How can a binder cover a surface that is oily in one place, charged in another and edged with exposed backbone? This site on a tail fiber assembly protein from Enterobacterales combines all three, with aromatic residues on helices beside a loop rich in prolines and bearing two acidic side chains.

Target sequence: KPHFVATFRAKADSEISWRQDAVDAGIATDEETSTLTQWKKYRVLLMRVDTSTAPDIEWPTPPAAQAR

Starting nanobody: QVQLQESGGGLVMTGGSLRLSCAVSGRTSSLLVVAWFRQAPGKEREFVSGMQLFVDASYSADSVKDRFTISRDKTKNTVYLQMNSLKPEDTAVYYCAAIERVESYRMGHPSSYSYWGQGTQVTVSS

Here is the predicted structure of the unmutated complex.
Amino acid sequence: KPHFVATFRAKADSEISWRQDAVDAGIATDEETSTLTQWKKYRVLLMRVDTSTAPDIEWPTPPAAQAR
Amino acid sequence: QVQLQESGGGLVMTGGSLRLSCAVSGRTSSLLVVAWFRQAPGKEREFVSGMQLFVDASYSADSVKDRFTISRDKTKNTVYLQMNSLKPEDTAVYYCAAIERVESYRMGHPSSYSYWGQGTQVTVSS
Repeated sequence: KPHFVATFRAKADSEISWRQDAVDAGIATDEETSTLTQWKKYRVLLMRVDTSTAPDIEWPTPPAAQAR
Repeated sequence: QVQLQESGGGLVMTGGSLRLSCAVSGRTSSLLVVAWFRQAPGKEREFVSGMQLFVDASYSADSVKDRFTISRDKTKNTVYLQMNSLKPEDTAVYYCAAIERVESYRMGHPSSYSYWGQGTQVTVSS
């Protein structure tokens, strides 16, 4: 169960990484830029999750765009 | 906008197995969790097993974690509950439920779930 947060974070890192590259390269779309901000907020919220309450953990909601 | 339809319930002897199916349809892209709950007569609805769709990670209640496995077929939008080594105390109506877009959620709390199926009866006889 505790390794769950690491899995969530890895997915968030993946969604952030390529969007950040697009921004840094000056070719990000408006959607990519907006979604990047949402993923960064989500990753911060993941770092704040209290896993000591397992299995009754309160989870933050990932951005909707992750449904790919 | 989301519909959940359970199937696979029935009568089974102690020690037997069943696989429940939950067909998920409608606007499914906003779903965060699909889970199974159960309710025995005279008892409150209790969490059985759930799946975090974002990462395909599953949790099961301690009472069933060694016997029940939740899984998903993304191509069919179907979630399964494989129930092995069934006991009479597993007798209940099993509900599929889903969490949709909320700010935060707790997988084991029925109040987090926006959609519920009609339920399928599982009866385990001795």

All structures and binding changes here come from computer predictions rather than laboratory measurements. Numbering is sequential along each chain, not an antibody scheme, and substituted positions always belong to the binder. Each variant is built on the current lead, the best design so far.

## Variant 1

Do V to T at position 102 and S to G at position 104 enhance binding?

Result: Yes, predicted binding is enhanced, and this becomes the current lead. In CDR3, T102 keeps the backbone hydrogen bond to target T61, while G104 gives up serine's hydrogen bond and packing with target E58. Binder M107 now reaches target F4. These contacts do not clearly explain the gain, and neither substitution can be credited alone.

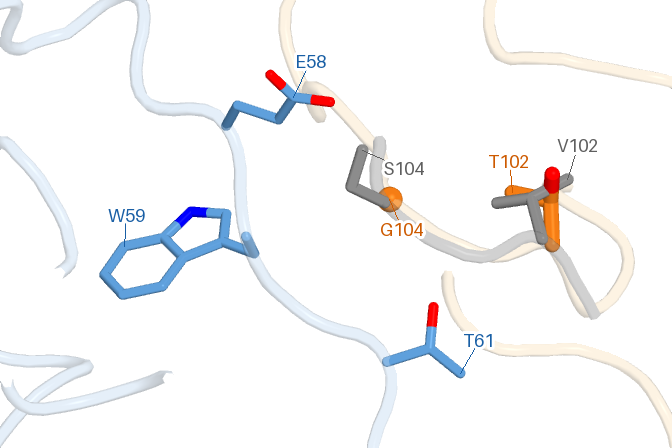
V to T at position 102 and S to G at position 104 (old side chains gray, new orange), with target E58, W59 and T61 in blue. Dashes in these pictures mark polar contacts in a single prediction; the text counts only contacts that most of the models share.

## Variant 2

Would a variant with Q to R at position 52 and F to L at position 54 outcompete the current lead?

Result: No, it is predicted to lose badly. In CDR2, Q52 lies against target F4 and F8, and F54 against target F8, K11 and P62. The variant cannot be placed reliably, so one can only infer that added charge, the missing ring or both suit this largely nonpolar patch poorly.

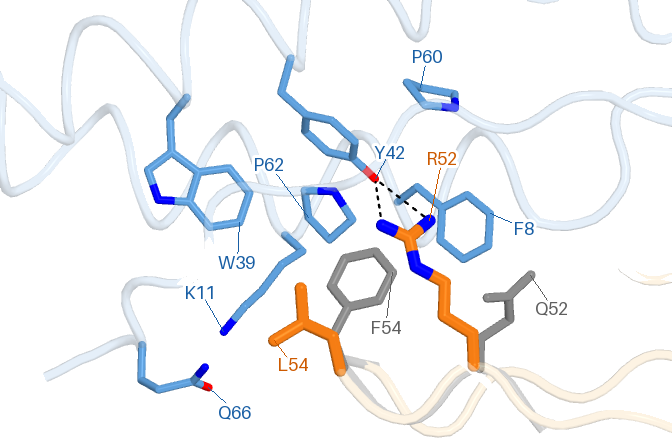
Q to R at position 52 and F to L at position 54, with target F8, K11 and P62.

## Variant 3

How do Y to I at position 105 and R to Y at position 106 affect this binder?

Result: It probably underperforms the current lead. I105 preserves the backbone pairing with target W59, but Y106 replaces salt bridges to target D56 and E58 with a hydrogen bond to the latter, and the binder shifts. Losing positive charge beside two acids is a plausible cause.

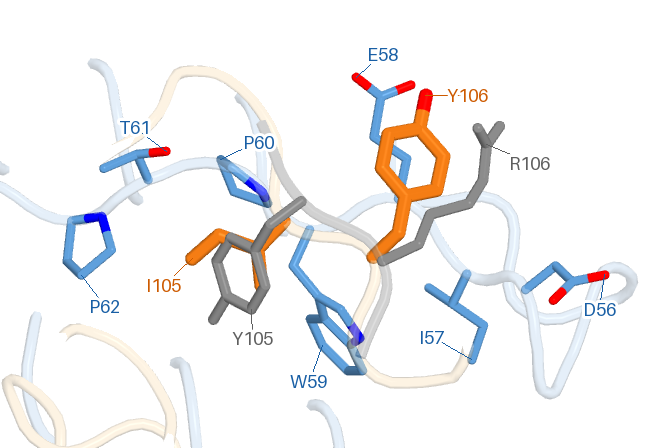
Y to I at position 105 and R to Y at position 106, with target D56, E58 and W59.

## Variant 4

Is binding enhanced by R to N at position 101?

Result: No, predicted binding is diminished. This CDR3 arginine rests on target T61 and A64 and hydrogen-bonds to the backbone of target P62 and P63. Asparagine only grazes the loop, apparently too short to reach those carbonyls.

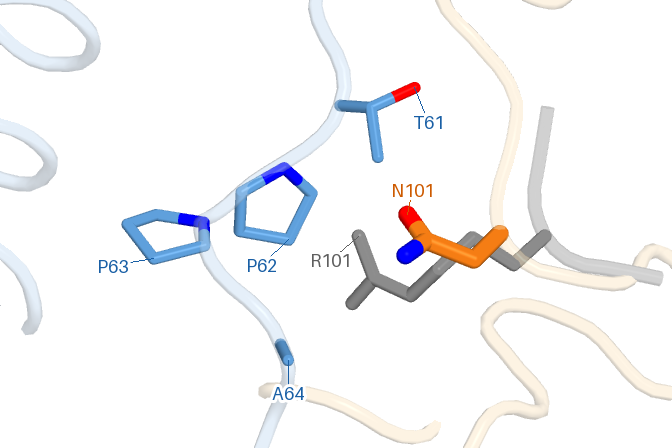
R to N at position 101, with target T61 through A64.

## Variant 5

Would F to R at position 54 and V to D at position 55 let the binder outcompete the current lead?

Result: No, it is expected to lose by a wide margin. Together, F54 and V55 cover target T7, F8, K11 and P62. With both positions charged, no dependable binding arrangement emerges, perhaps because burying charges here costs too much of their hydration.

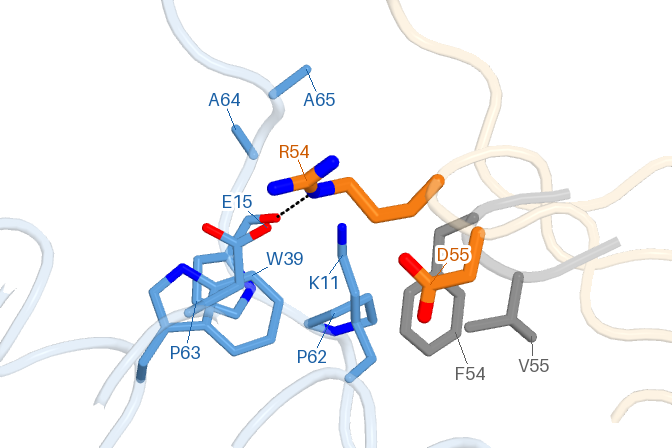
F to R at position 54 and V to D at position 55, with target K11, W39 and P62.

## Variant 6

How does the binder fare with F to N at position 54 and G to R at position 104?

Result: It probably falls short of the current lead. R104 gains packing against target E58. N54 still touches target P62 and hydrogen-bonds to the backbone of target P63, but leaves target F8 and K11. The new contacts seem not to repay the loss of the ring.

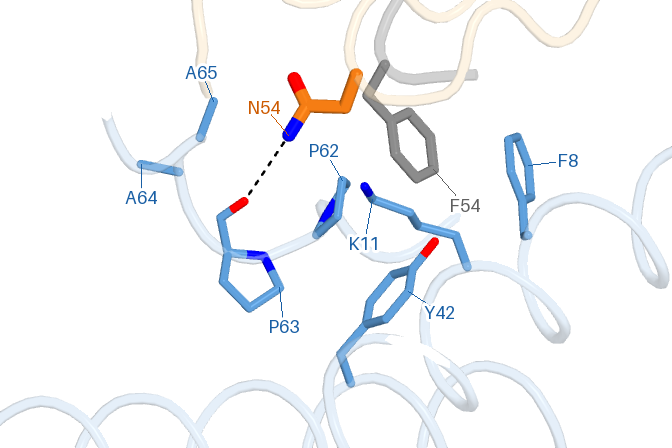
F to N at position 54, with target F8, K11, P62 and P63.

## Variant 7

Is binding enhanced by Q to L at position 52, Y to L at position 105 and R to K at position 106?

Result: No, modelled binding weakens. L52 touches the same target phenylalanines as glutamine. L105 keeps its backbone bond to target W59 but no longer packs there, and K106, though positive, forms neither of arginine's salt bridges. Either loss could be responsible.

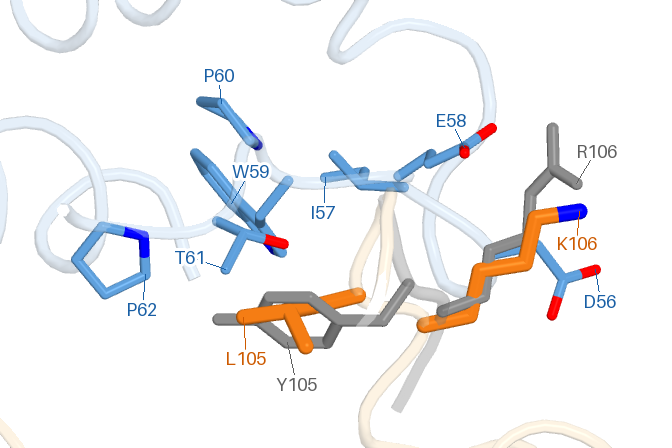
Y to L at position 105 and R to K at position 106, with target D56, E58 and W59.

## Variant 8

Would a variant with F to G at position 54, Y to D at position 59 and G to R at position 104 beat the current lead?

Result: No, plausibly it would lose. Binder D59 trades tyrosine's contact with target P55 for a salt bridge to target K1, and R104 forms one with target E58. Glycine, however, surrenders nearly all of F54's packing, which may outweigh both new ion pairs.

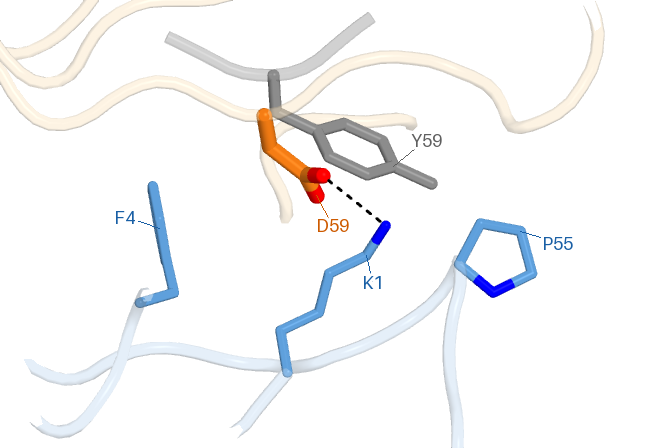
Y to D at position 59, with target K1, F4 and P55.

## Variant 9

What do A to W at position 57 and S to Y at position 58 do to this binder?

Result: It probably underperforms the current lead severely. Binder W57 extends alanine's contact with target F4 to T7 and F8, while binder Y58 finds no lasting partner. Meanwhile, binder F54 loses target F8, and binder Q52 and M107 lose target F4. The added bulk may crowd out its neighbors.

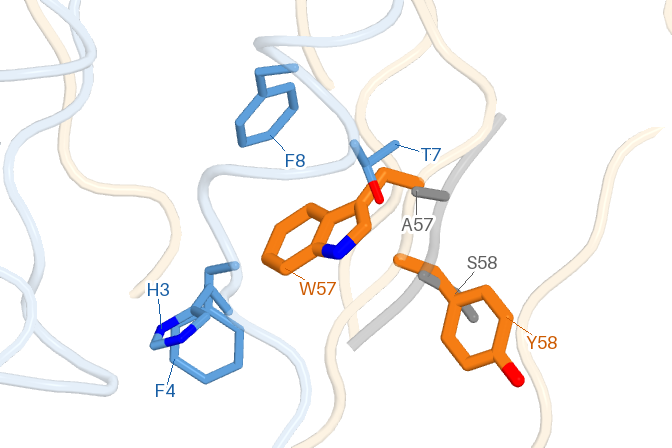
A to W at position 57 and S to Y at position 58, with target F4, T7 and F8.

## Variant 10

Do S to N at position 58, R to D at position 101 and E to L at position 103 enhance binding?

Result: No, computed binding is diminished. Position 58 stays peripheral. D101 exchanges arginine's hold on the loop for a salt bridge to target R68, and L103 loses the backbone hydrogen bonds to target T61. A loosened CDR3 is the likely explanation.

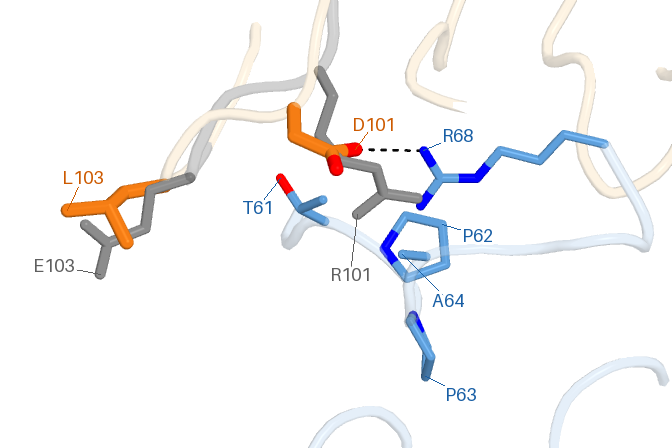
R to D at position 101 and E to L at position 103, with target T61, P62 and R68.

## Variant 11

Would the variant with F to V at position 54 outcompete the current lead?

Result: No, it is predicted to lose. Valine keeps contact with target P62 but not with target F8 or K11. This lone substitution suggests that being hydrophobic is insufficient: the side chain must also span the gap from loop to helix.

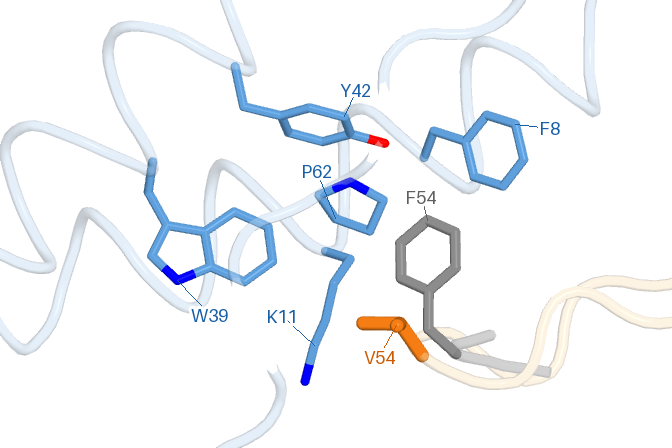
F to V at position 54, with target F8, K11 and P62.

## Variant 12

How does the binder compare after L to F at position 32, R to N at position 101 and T to D at position 102?

Result: It probably falls far below the current lead. In CDR1, F32 adds target P63 and A64 to leucine's contacts. However, N101 lacks arginine's bonds to the target's prolines, D102 loses the backbone bond to target T61, and binder F54 leaves target F8. N101 is unfavorable alone, and the other substitutions may deepen the loss.

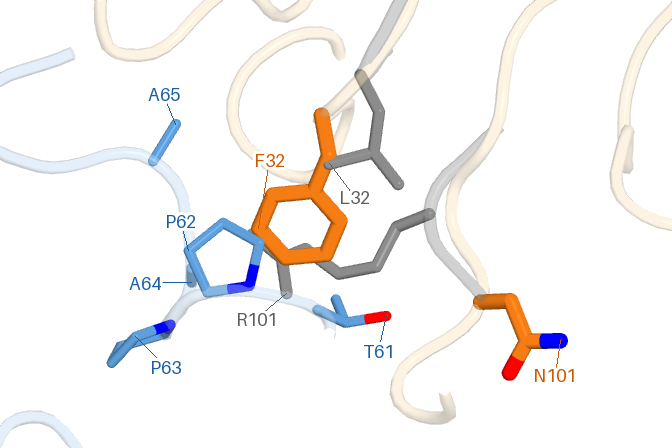
L to F at position 32 and R to N at position 101, with target T61 through A65.

## Variant 13

Is binding enhanced by Q to F at position 52?

Result: Yes, predicted binding is enhanced, and F52 joins the current lead. Phenylalanine retains glutamine's contacts with target F4 and F8 and adds target W59. A ring in place of a polar amide plausibly fits better among these aromatics, linking the target's helix and loop.

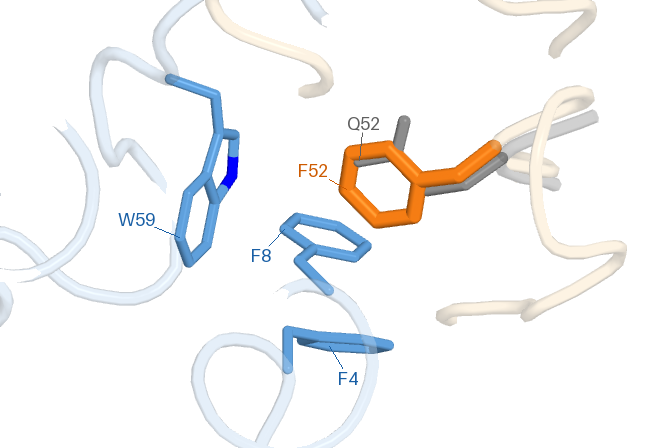
Q to F at position 52, with target F4, F8 and W59.

## Variant 14

Would a variant with A to L at position 57, G to I at position 108 and H to R at position 109 outcompete the current lead?

Result: Yes, plausibly it would, and all three substitutions are kept. Binder L57 covers target F4, T7 and F8, where alanine meets only the first. I108 brings a previously idle position against target P55 and D56, and R109 turns histidine's faint contact with that aspartate into a salt bridge. Any of these could contribute. Leucine reaches the same residues as tryptophan in variant 9, perhaps with less crowding.

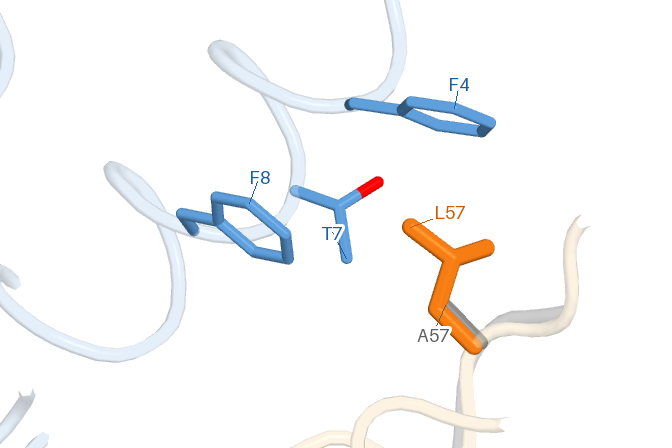
A to L at position 57, with target F4, T7 and F8.

## Variant 15

How do F to V at position 52, F to I at position 54 and R to V at position 101 affect this binder?

Result: It probably underperforms the current lead. V52 loses target W59, I54 loses target F8, K11, W39 and Y42, and V101 loses the hydrogen bond to target P62. These shorter, branched side chains appear to lack the necessary reach.

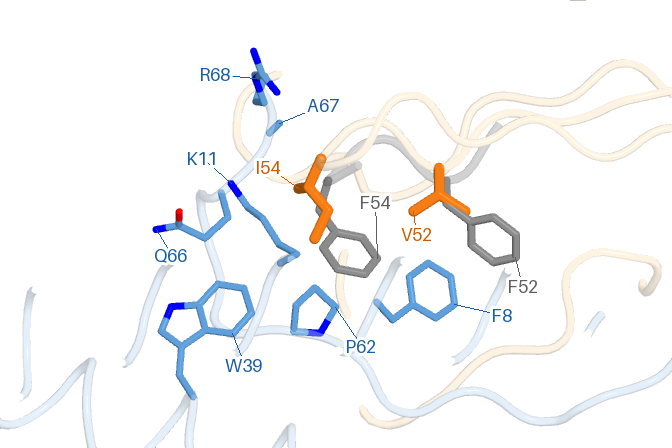
F to V at position 52 and F to I at position 54, with target F8, K11, W39 and P62.

## Variant 16

Does G to S at position 104 enhance binding?

Result: No, predicted binding is essentially unaltered, so glycine stays. Serine restores the hydrogen bond and packing with target E58, possibly just replacing interactions with water. This hints that T102 matters more in variant 1, although the surrounding sequence now differs.

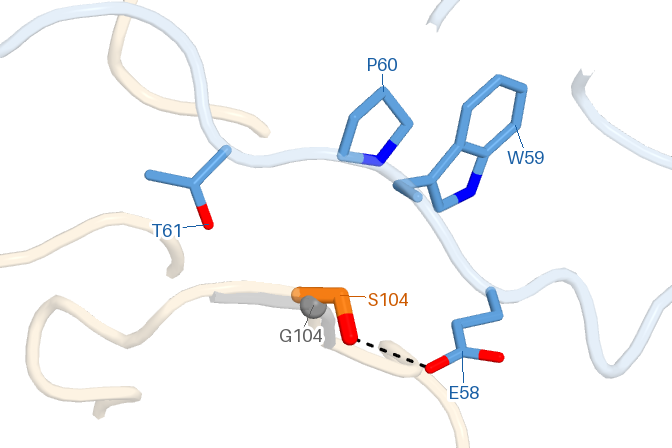
G to S at position 104, with target E58 through T61.

## Variant 17

Would Y to W at position 105 and R to K at position 106 give an edge over the current lead?

Result: No, the variant would plausibly lose. W105 adds hydrogen bonds to target W59 and T61, but binder E103 loses its backbone bonds to that threonine. K106 retains the salt bridge to target D56 but not to target E58. The larger ring may disturb the backbone pairing, and lysine may bridge two acids less well than arginine's broad guanidinium group.

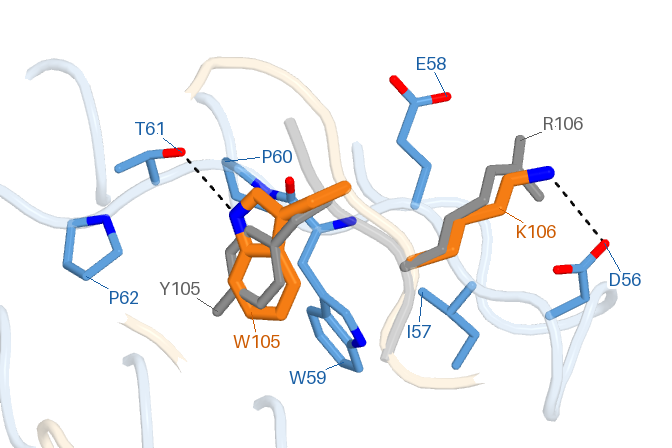
Y to W at position 105 and R to K at position 106, with target D56, E58, W59 and T61.

## Variant 18

How does Y to F at position 59 affect this binder?

Result: It probably matches the current lead, which keeps its tyrosine. Either ring rests against target F4 and P55, suggesting that the hydroxyl contributes little.

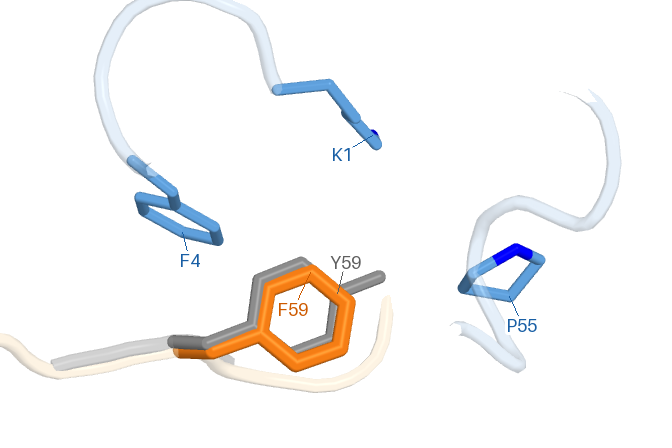
Y to F at position 59, with target K1, F4 and P55.

## Variant 19

Is binding enhanced by L to W at position 32, Y to F at position 59 and R to Y at position 106?

Result: No, predicted binding is greatly diminished. W32 adds contact with target A64, but Y106 forfeits both salt bridges. The binder shifts, pulling its F52 off target W59 and its F54 off target F8 and K11. Since the substitution at position 59 is neutral alone, suspicion falls on the other two.

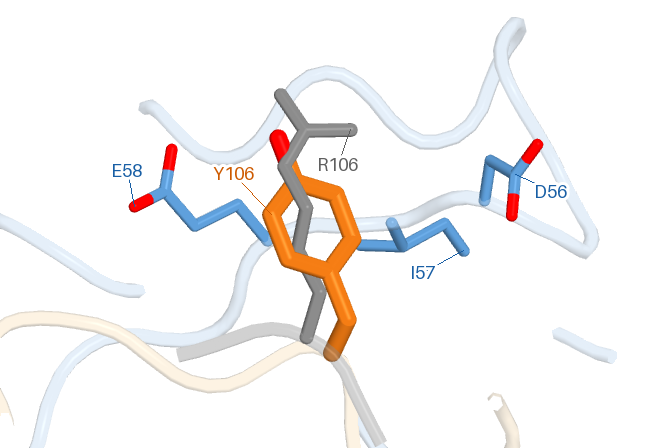
R to Y at position 106, with target D56, I57 and E58.

## The resulting design

The best design is variant 14, whose interface is confidently modelled and whose predicted binding is far better than the starting nanobody's. It carries the new residues F52, L57, T102, G104, I108 and R109.

Final sequence: QVQLQESGGGLVMTGGSLRLSCAVSGRTSSLLVVAWFRQAPGKEREFVSGMFLFVDLSYSADSVKDRFTISRDKTKNTVYLQMNSLKPEDTAVYYCAAIERTEGYRMIRPSSYSYWGQGTQVTVSS

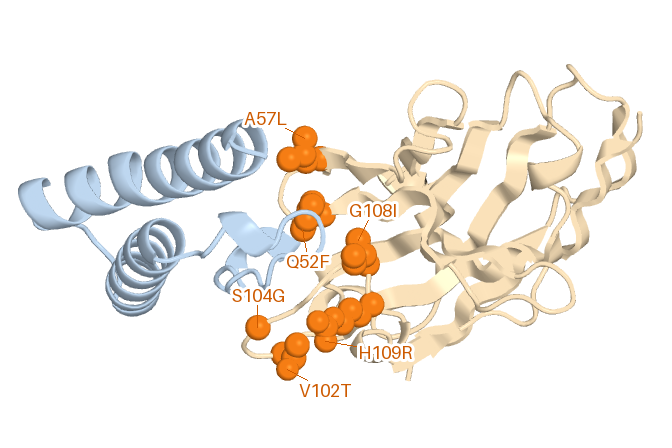
The final complex, with the target pale blue, the binder pale orange and side chains that differ from the start as orange spheres.

## What does this target want from a binder?

Against the target's helices, the predictions favor a nonpolar CDR2. Phenylalanines at binder positions 52 and 54 have the clearest support, each from a single substitution. They are flanked by moderately sized aliphatic residues at 55 and 57, and by tyrosine or phenylalanine at 59.

Along the target's loop, the predictions favor a CDR3 that pairs backbone to backbone, through binder E103 with target T61 and binder Y105 with target W59. Arginine at 101 reaches the loop's carbonyls, and position 104 accepts glycine or serine. Arginines at 106 and 109 facing the target's acids, tyrosine at 105 and isoleucine at 108 are also favored, though that evidence comes from combined substitutions.

The predictions argue against small or charged residues at 54, against replacing arginine at 101 or 106 and, less certainly, against bulky rings at 32, 57 or 58. New contacts are not expected to help when they come at the expense of the central aromatic packing or the backbone pairing.